The surface that this minibinder covers on a bacterial protein-glutamate O-methyltransferase is made of two helical stretches and the proline-containing loop between them. It offers a mixture of hydrocarbon side chains, polar groups and exposed backbone.

Target sequence: MINTLAKQDLINRNYNHIYAHEMAHKSAGGQFAGAISIERNSEGIPVSGHVPIQMPTLNKKNPQQTIDHANTVIRAAMAPSDPSGQDYKVANQASQIKMQAQALKNKNQGKKLDVQA

Starting binder sequence: DDEEDEEFEELKQMAKAVLIMYLTGEEPADVLKQAKKLLRKIKKSGLGKNADKLIKKAKKLKRLIREGASDKEFIKEVFSFFKFLEAAIKKAKQ

Computed backbone of the complex, before any changes:
Amino acid sequence: MINTLAKQDLINRNYNHIYAHEMAHKSAGGQFAGAISIERNSEGIPVSGHVPIQMPTLNKKNPQQTIDHANTVIRAAMAPSDPSGQDYKVANQASQIKMQAQALKNKNQGKKLDVQA
Amino acid sequence: DDEEDEEFEELKQMAKAVLIMYLTGEEPADVLKQAKKLLRKIKKSGLGKNADKLIKKAKKLKRLIREGASDKEFIKEVFSFFKFLEAAIKKAKQ
């Protein structure tokens, strides 16, 4: 009886913490965020959560679209109050894709300048 | 106490804001202004002597902003800052 009440309190505390973390990802990720999922151990205690975030792909015709998508992913990855190591990895991956899009944008502008010179 | 916990949470949010602003291409002057606010908040925090390494880390963030460091290098330094902050909070609560 006492152990059951303590277990339910632990379940509620873990759920609330994990859900708030994942809801921050989902809210900031907007259209790029999927559904929240929460993993439980064999005792039914929540132990982790996940929100899939659609990563940008390089849009060669419109690299600014890739940059804007990457910025959204960066904000989404860092949205929780306690970002995990995986969240930093996602932010870094989005930043790398953004850099590729930026370089392509600069190259396209350089080609226009070269023709003029 | 609850007031100190809110203060420590604010420090975390300010560090996140610096990182987000840097990675999303906010003007360097604006990012630097936010990093200066973070540094001031660390100095006034309840962390006391536990803040010495954080002060050094925040000053390094300011240098990296001025130098235009790569996003990868900046992320690494902010992640390190968070680890030191968590350790400093633990020590302050002991």

Nothing here has been assayed: all structures and effects on binding are a model's predictions.

The binder meets the target with helices 1 and 4. Helix 1 lies over target I74 and M78 and reaches the loop at P80 to P83, while helix 4 runs past target G85, Y88, N92 and S95. Each design adds substitutions to the template, the best binder so far, and is compared with it. Substitutions always refer to binder positions.

The predicted affinity conferred by L19Y+K72Y trails that of the template by a wide margin. In the template, binder L19 rests against target M78 and Y88, and binder K72 only grazes target N92. The variant has no reliable bound structure. A tyrosine may be too bulky for the leucine's place, although the two substitutions cannot be judged separately.

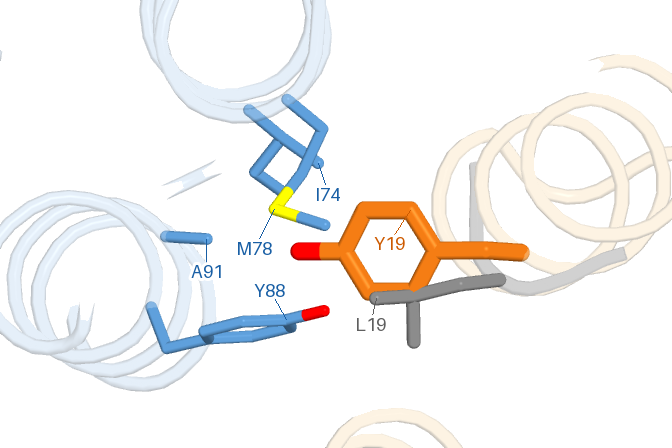
L19Y near target I74, M78, Y88 and A91, with the old side chain gray, the new one orange and target residues blue. Dashes in these pictures mark polar contacts in a single prediction; only those that persist from model to model count as bonds in the text.

Under the L39I+K72E+E86K variant, interaction with the target is predicted to be disfavoured. Binder L39, in helix 2, and E86, in helix 4, have no lasting target contact, and K72 is marginal. The model cannot place the variant with confidence, and the old contacts do not explain why.

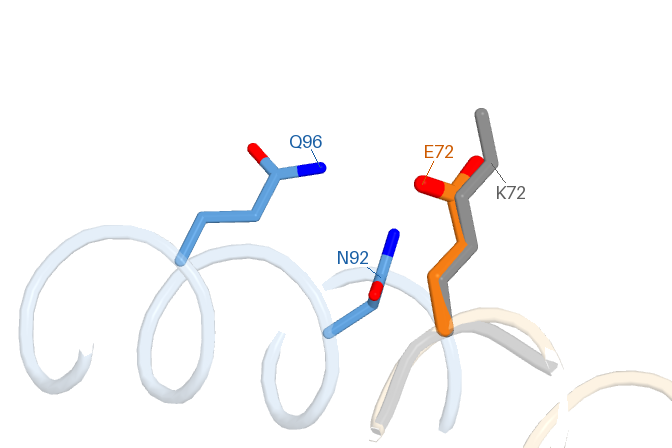
K72E beside target N92 and Q96.

For Q13Y+F79P, the forecast is that binding deteriorates sharply. Binder Q13 merely brushes target S81, but binder F79 lays its ring against target G85 and Y88. No dependable complex emerges. Proline removes that ring and lacks the backbone NH that a helix needs, making it the likelier cause.

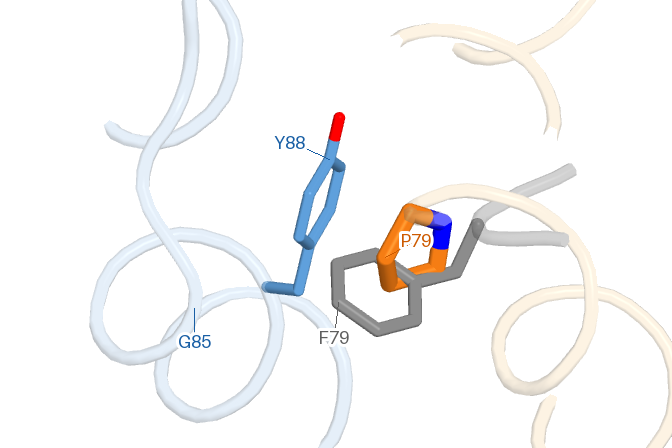
F79P beside target G85 and Y88.

With K16Y+L23V+D71P in place, the target is expected to be engaged far worse than by the template. Binder K16 hydrogen-bonds to the backbone of target M78, A79 and P80. Binder L23 contacts target I74 and makes a backbone hydrogen bond with K98, while binder D71 bonds to target S95. Changing all three leaves the binding mode unresolved, plausibly through lost polar contacts and proline strain in helix 4.

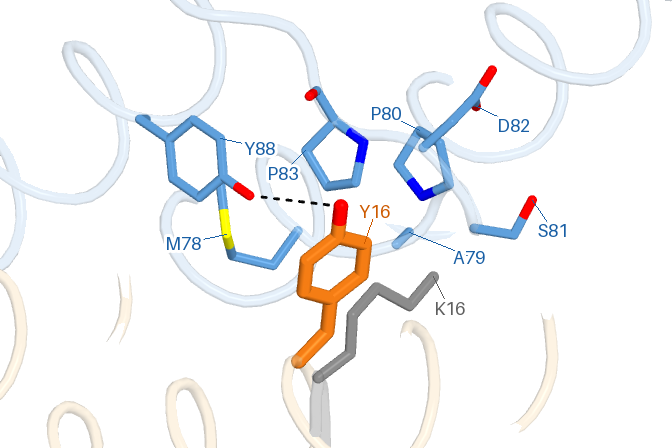
K16Y beside target M78 to P83 and Y88.

Predicted binding, given I75F+F79Y, drops. Binder I75 sits against target N92, one helical turn from the F79 ring on target G85 and Y88. Both replacements are larger and might crowd this face, but the model offers no trustworthy arrangement in which to check.

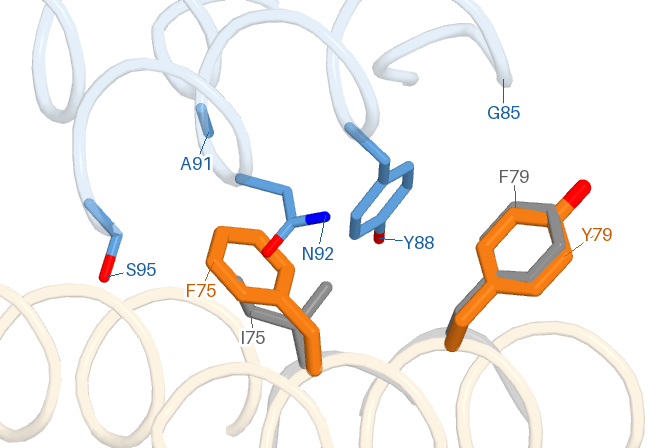
I75F+F79Y opposite target G85, Y88, A91, N92 and S95.

The computed affinity of T24Q+D71H falls short of the template's. Binder T24 nestles against target N71 and R75, and binder D71 hydrogen-bonds to target S95. The variant's placement is uncertain. Short polar side chains may suit this end of the site better than glutamine or histidine.

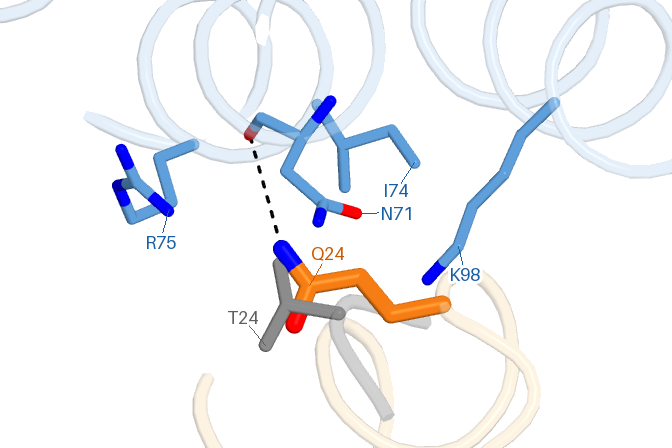
T24Q among target N71, I74, R75 and K98.

Under I20V+F79Y, the modelled interaction is strongly favoured, and this design becomes the template. Binder V20 keeps the isoleucine's contact with target M78, and binder Y79 keeps the ring on target G85 and Y88. Binder K16 no longer leans on the methionine's side chain. Glycine leaves room for a flat ring, and the smaller valine may let the helix settle, but such similar contacts do not explain so large a gain. The tyrosine's acceptance here casts suspicion on I75F in the earlier pairing.

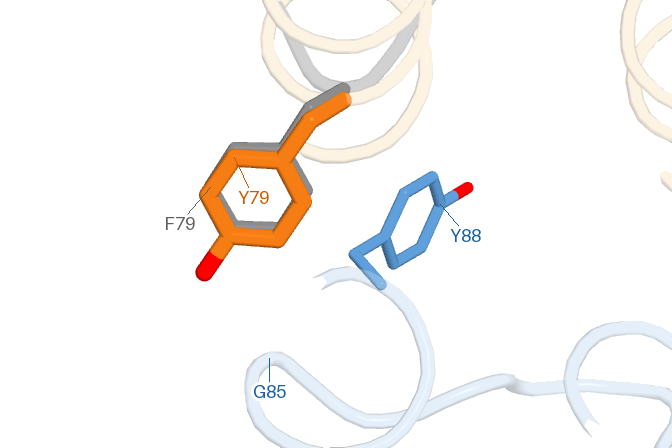
F79Y beside target G85 and Y88.

The prediction for K12R+Q13L+L23I is that binding deteriorates severely. In this template, binder K12 forms a salt bridge with target D82, binder Q13 skims target S81, and binder L23 meets target I74 and K98. No credible complex is obtained. Arginine keeps the charge and isoleucine the hydrophobicity, so the old contacts point to no clear cause.

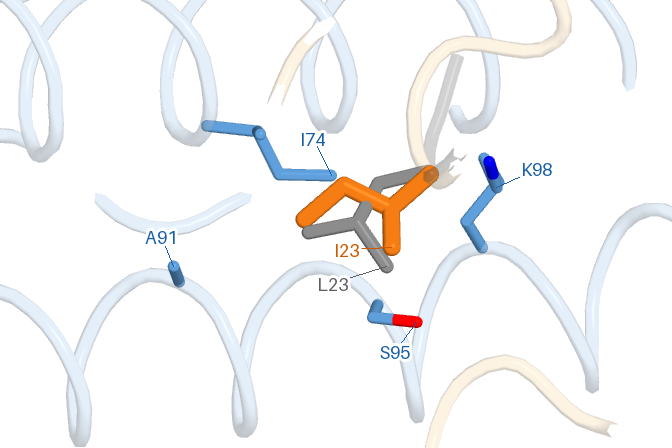
L23I among target I74, A91, S95 and K98.

With K12L+K72M+V78Y, the model has the target engaged much less well than by the template. Binder Y78 presses on target Y88, which the valine hardly reached, and binder M72 lightly touches target N92 and Q96. Binder L12, however, gives up the salt bridge to target D82 and only brushes S81. Added aromatic contact may not repay the lost charge pair, or the larger ring may itself be awkward.

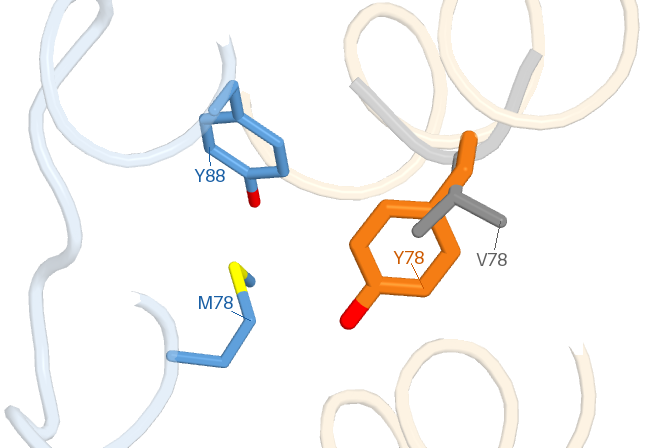
V78Y beside target M78 and Y88.

Given L23I+F82M, predicted binding rises, and both substitutions enter the template. Binder I23 retains the contact with target I74 and the backbone hydrogen bond with K98. Binder F82, which in the outgoing template lies on target D82 and P83, becomes a methionine that just reaches target Y88. Withdrawing a rigid, nonpolar ring from the acidic loop may help, although neither change is tested alone.

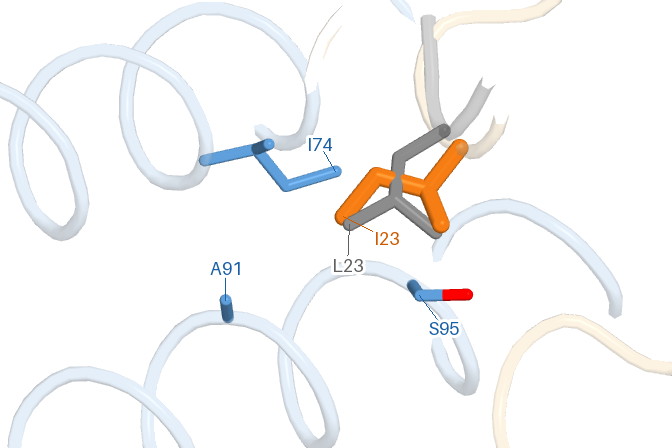
L23I among target I74, A91 and S95.

The affinity predicted for K12R+I23L+E86K exceeds that of the template, which this design replaces. The restored binder L23 keeps the same partners. Binder R12 only grazes target S81, as the lysine had come to do. Binder K86 forms a salt bridge with target D82 where glutamate made no lasting contact, and binder E9 gains a hydrogen bond to target S81. Exchanging like charges for opposite ones is a plausible source of the gain, though E86K also appeared in an earlier, poorer combination. With K12R and L23I each now seen in an improved design, Q13L becomes the main suspect in their joint setback.

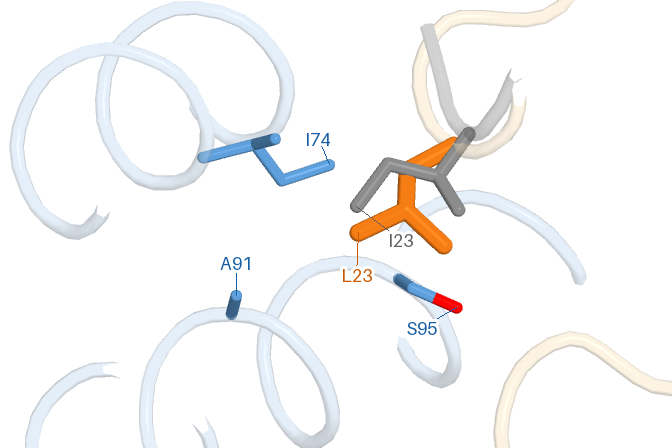
I23L among target I74, A91 and S95.

Under L23K+K72N, interaction is expected to be heavily disfavoured. Binder K72 contributes little direct contact, whereas binder L23 covers target I74. The variant finds no convincing position. Lysine at 23 would bring a charge against hydrocarbon and near target K98, a likely mismatch.

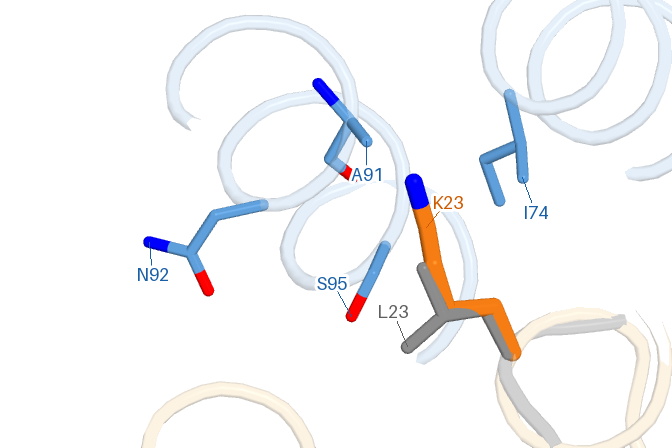
L23K, laid onto the template's pose, among target I74, A91, N92 and S95.

For L19T+L23A+I75V, the model's verdict is that binding deteriorates greatly. All three binder side chains shrink: L19 on target M78 and Y88, L23 on target I74, and I75, by now on both target Y88 and N92. No well-defined complex remains, probably because too much nonpolar surface is removed at once.

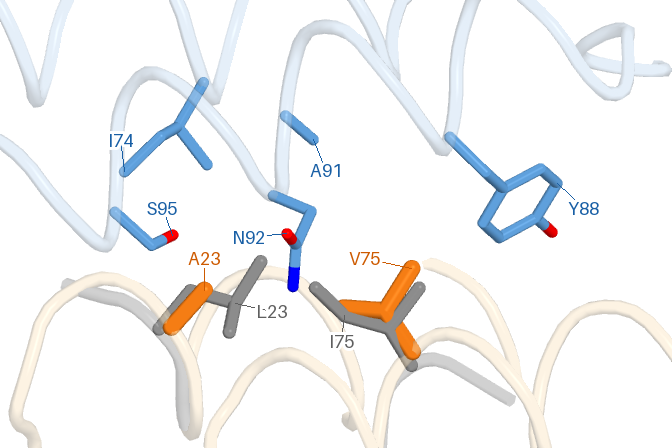
L23A+I75V opposite target I74, Y88, A91, N92 and S95.

With L11I+K72S in place, the target is predicted to be engaged about as well as by the template, which is kept. Binder position 11 stays out of steady contact. Binder S72 hydrogen-bonds to target N92, which the lysine only skimmed. An exposed hydrogen bond competes with water, which may explain the lack of benefit.

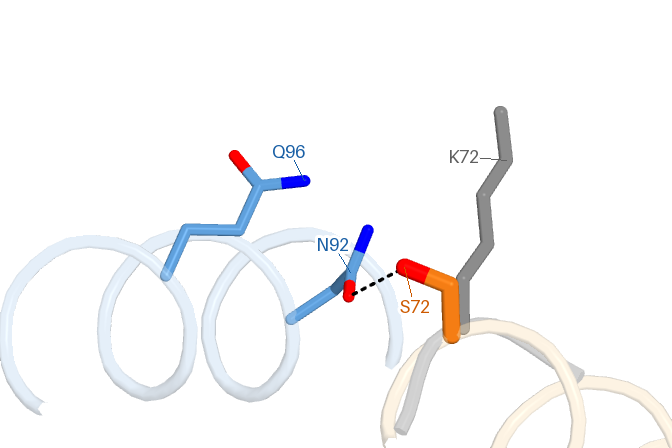
K72S beside target N92 and Q96.

Modelled binding, given Q13N+K16M+L23M, drops steeply. Binder Q13 is peripheral to target S81, and binder L23 lies on target I74. Methionine at 23 is still nonpolar, but at 16 it cannot replace the lysine's hydrogen bonds to the backbone of target M78, A79 and P80. That loss is a reasonable suspect, though the variant's docking is too uncertain to confirm it.

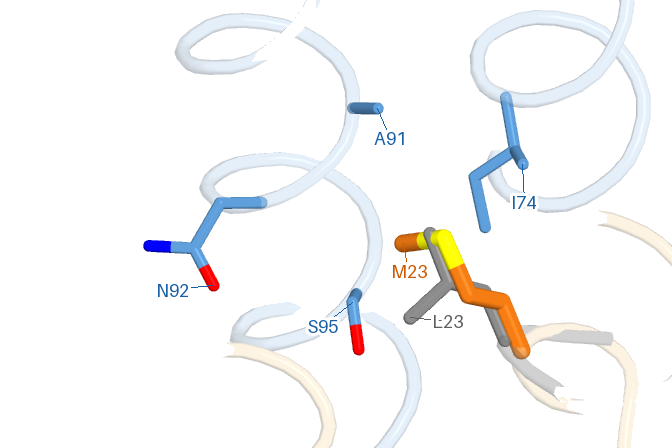
L23M among target I74, A91, N92 and S95.

The expected affinity of D2A+K72S roughly equals that of the template, and neither substitution is retained. Binder position 2 has no persistent target contact before or after. Binder S72 again hydrogen-bonds to target N92, again without a net gain.

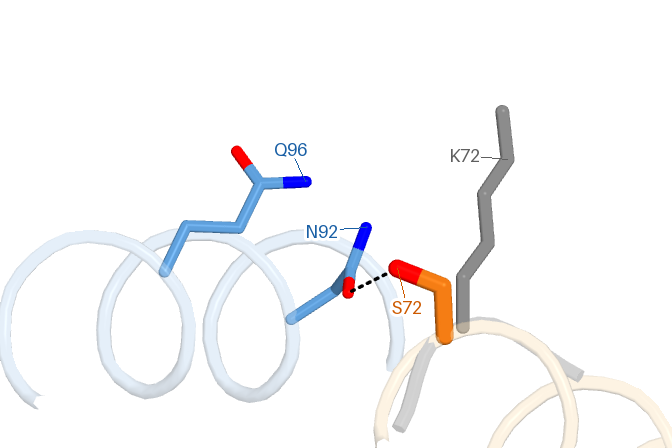
K72S next to target N92 and Q96.

Under Q13E+K16Q+L19I, the computed interaction is strongly disfavoured. Binder I19 still meets target M78 and Y88, while binder E13 loses the faint contact with target S81. Binder Q16 bonds to the backbone of target P80 and S81 and rests on S81, abandoning the lysine's bonds to M78 and A79 and its contact with P83. Carbonyls at the end of a helix suit a positive ammonium group, so a neutral amide is probably a poor replacement. The new glutamate also adds negative charge near an acidic loop.

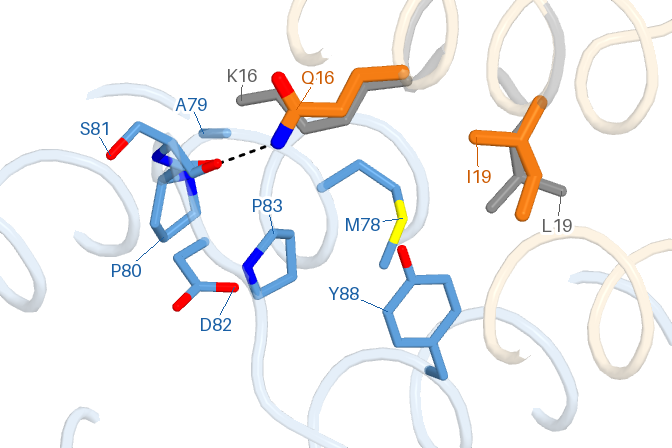
K16Q+L19I opposite target M78 to P83 and Y88.

The outlook for L19K+K72M is that predicted binding deteriorates badly, and the template stands. Binder L19 lies against target M78 and Y88, with K72 at the rim near target N92. The model settles on no reliable complex. Burying a charge against methionine and an aromatic ring is the likelier cost.

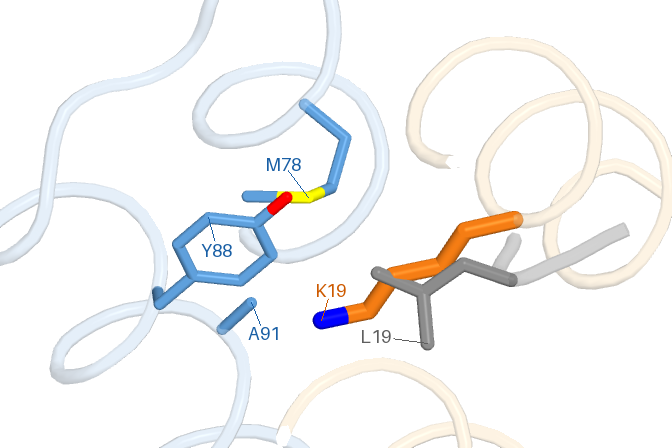
L19K among target M78, Y88 and A91.

The best design overall carries K12R+I20V+F79Y+F82M+E86K. Its interface is modelled with confidence, and its predicted binding is far better than that of the starting binder.

Final binder sequence: DDEEDEEFEELRQMAKAVLVMYLTGEEPADVLKQAKKLLRKIKKSGLGKNADKLIKKAKKLKRLIREGASDKEFIKEVYSFMKFLKAAIKKAKQ

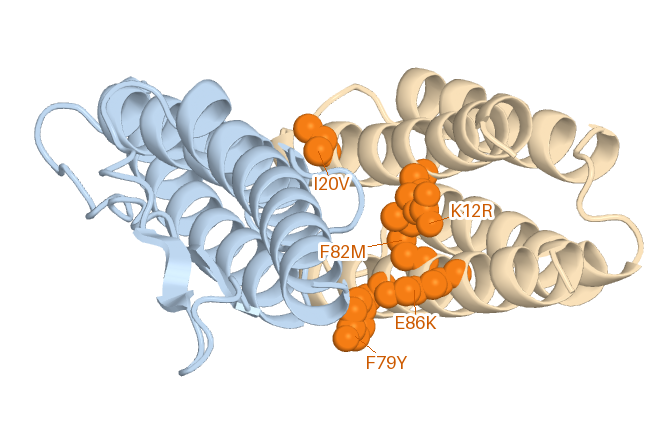
The final complex, with the target pale blue, the binder pale orange and side chains that differ from the start as orange spheres.

The predictions favor a closely fitted nonpolar centre. That means leucine at binder 19 against target M78 and Y88, valine at 20 on M78, and leucine or isoleucine at 23 on I74. On helix 4, they favor isoleucine at 75 against target Y88 and N92, and an aromatic ring, here tyrosine, at 79 over G85 and Y88.

Around this centre, they favor lysine at binder 16 for the backbone of target M78, A79 and P80, and a positive charge at 86 for target D82. Binder E9 bonds to target S81, while the short polar T24 and D71 meet target N71 and S95 respectively. Serine at binder 72 adds a hydrogen bond but no predicted advantage.

Because substitutions came in groups, the cautions are inferences: avoid replacing binder K16, placing charge at 19 or 23, markedly enlarging or shrinking the central side chains, and putting proline in helix 4.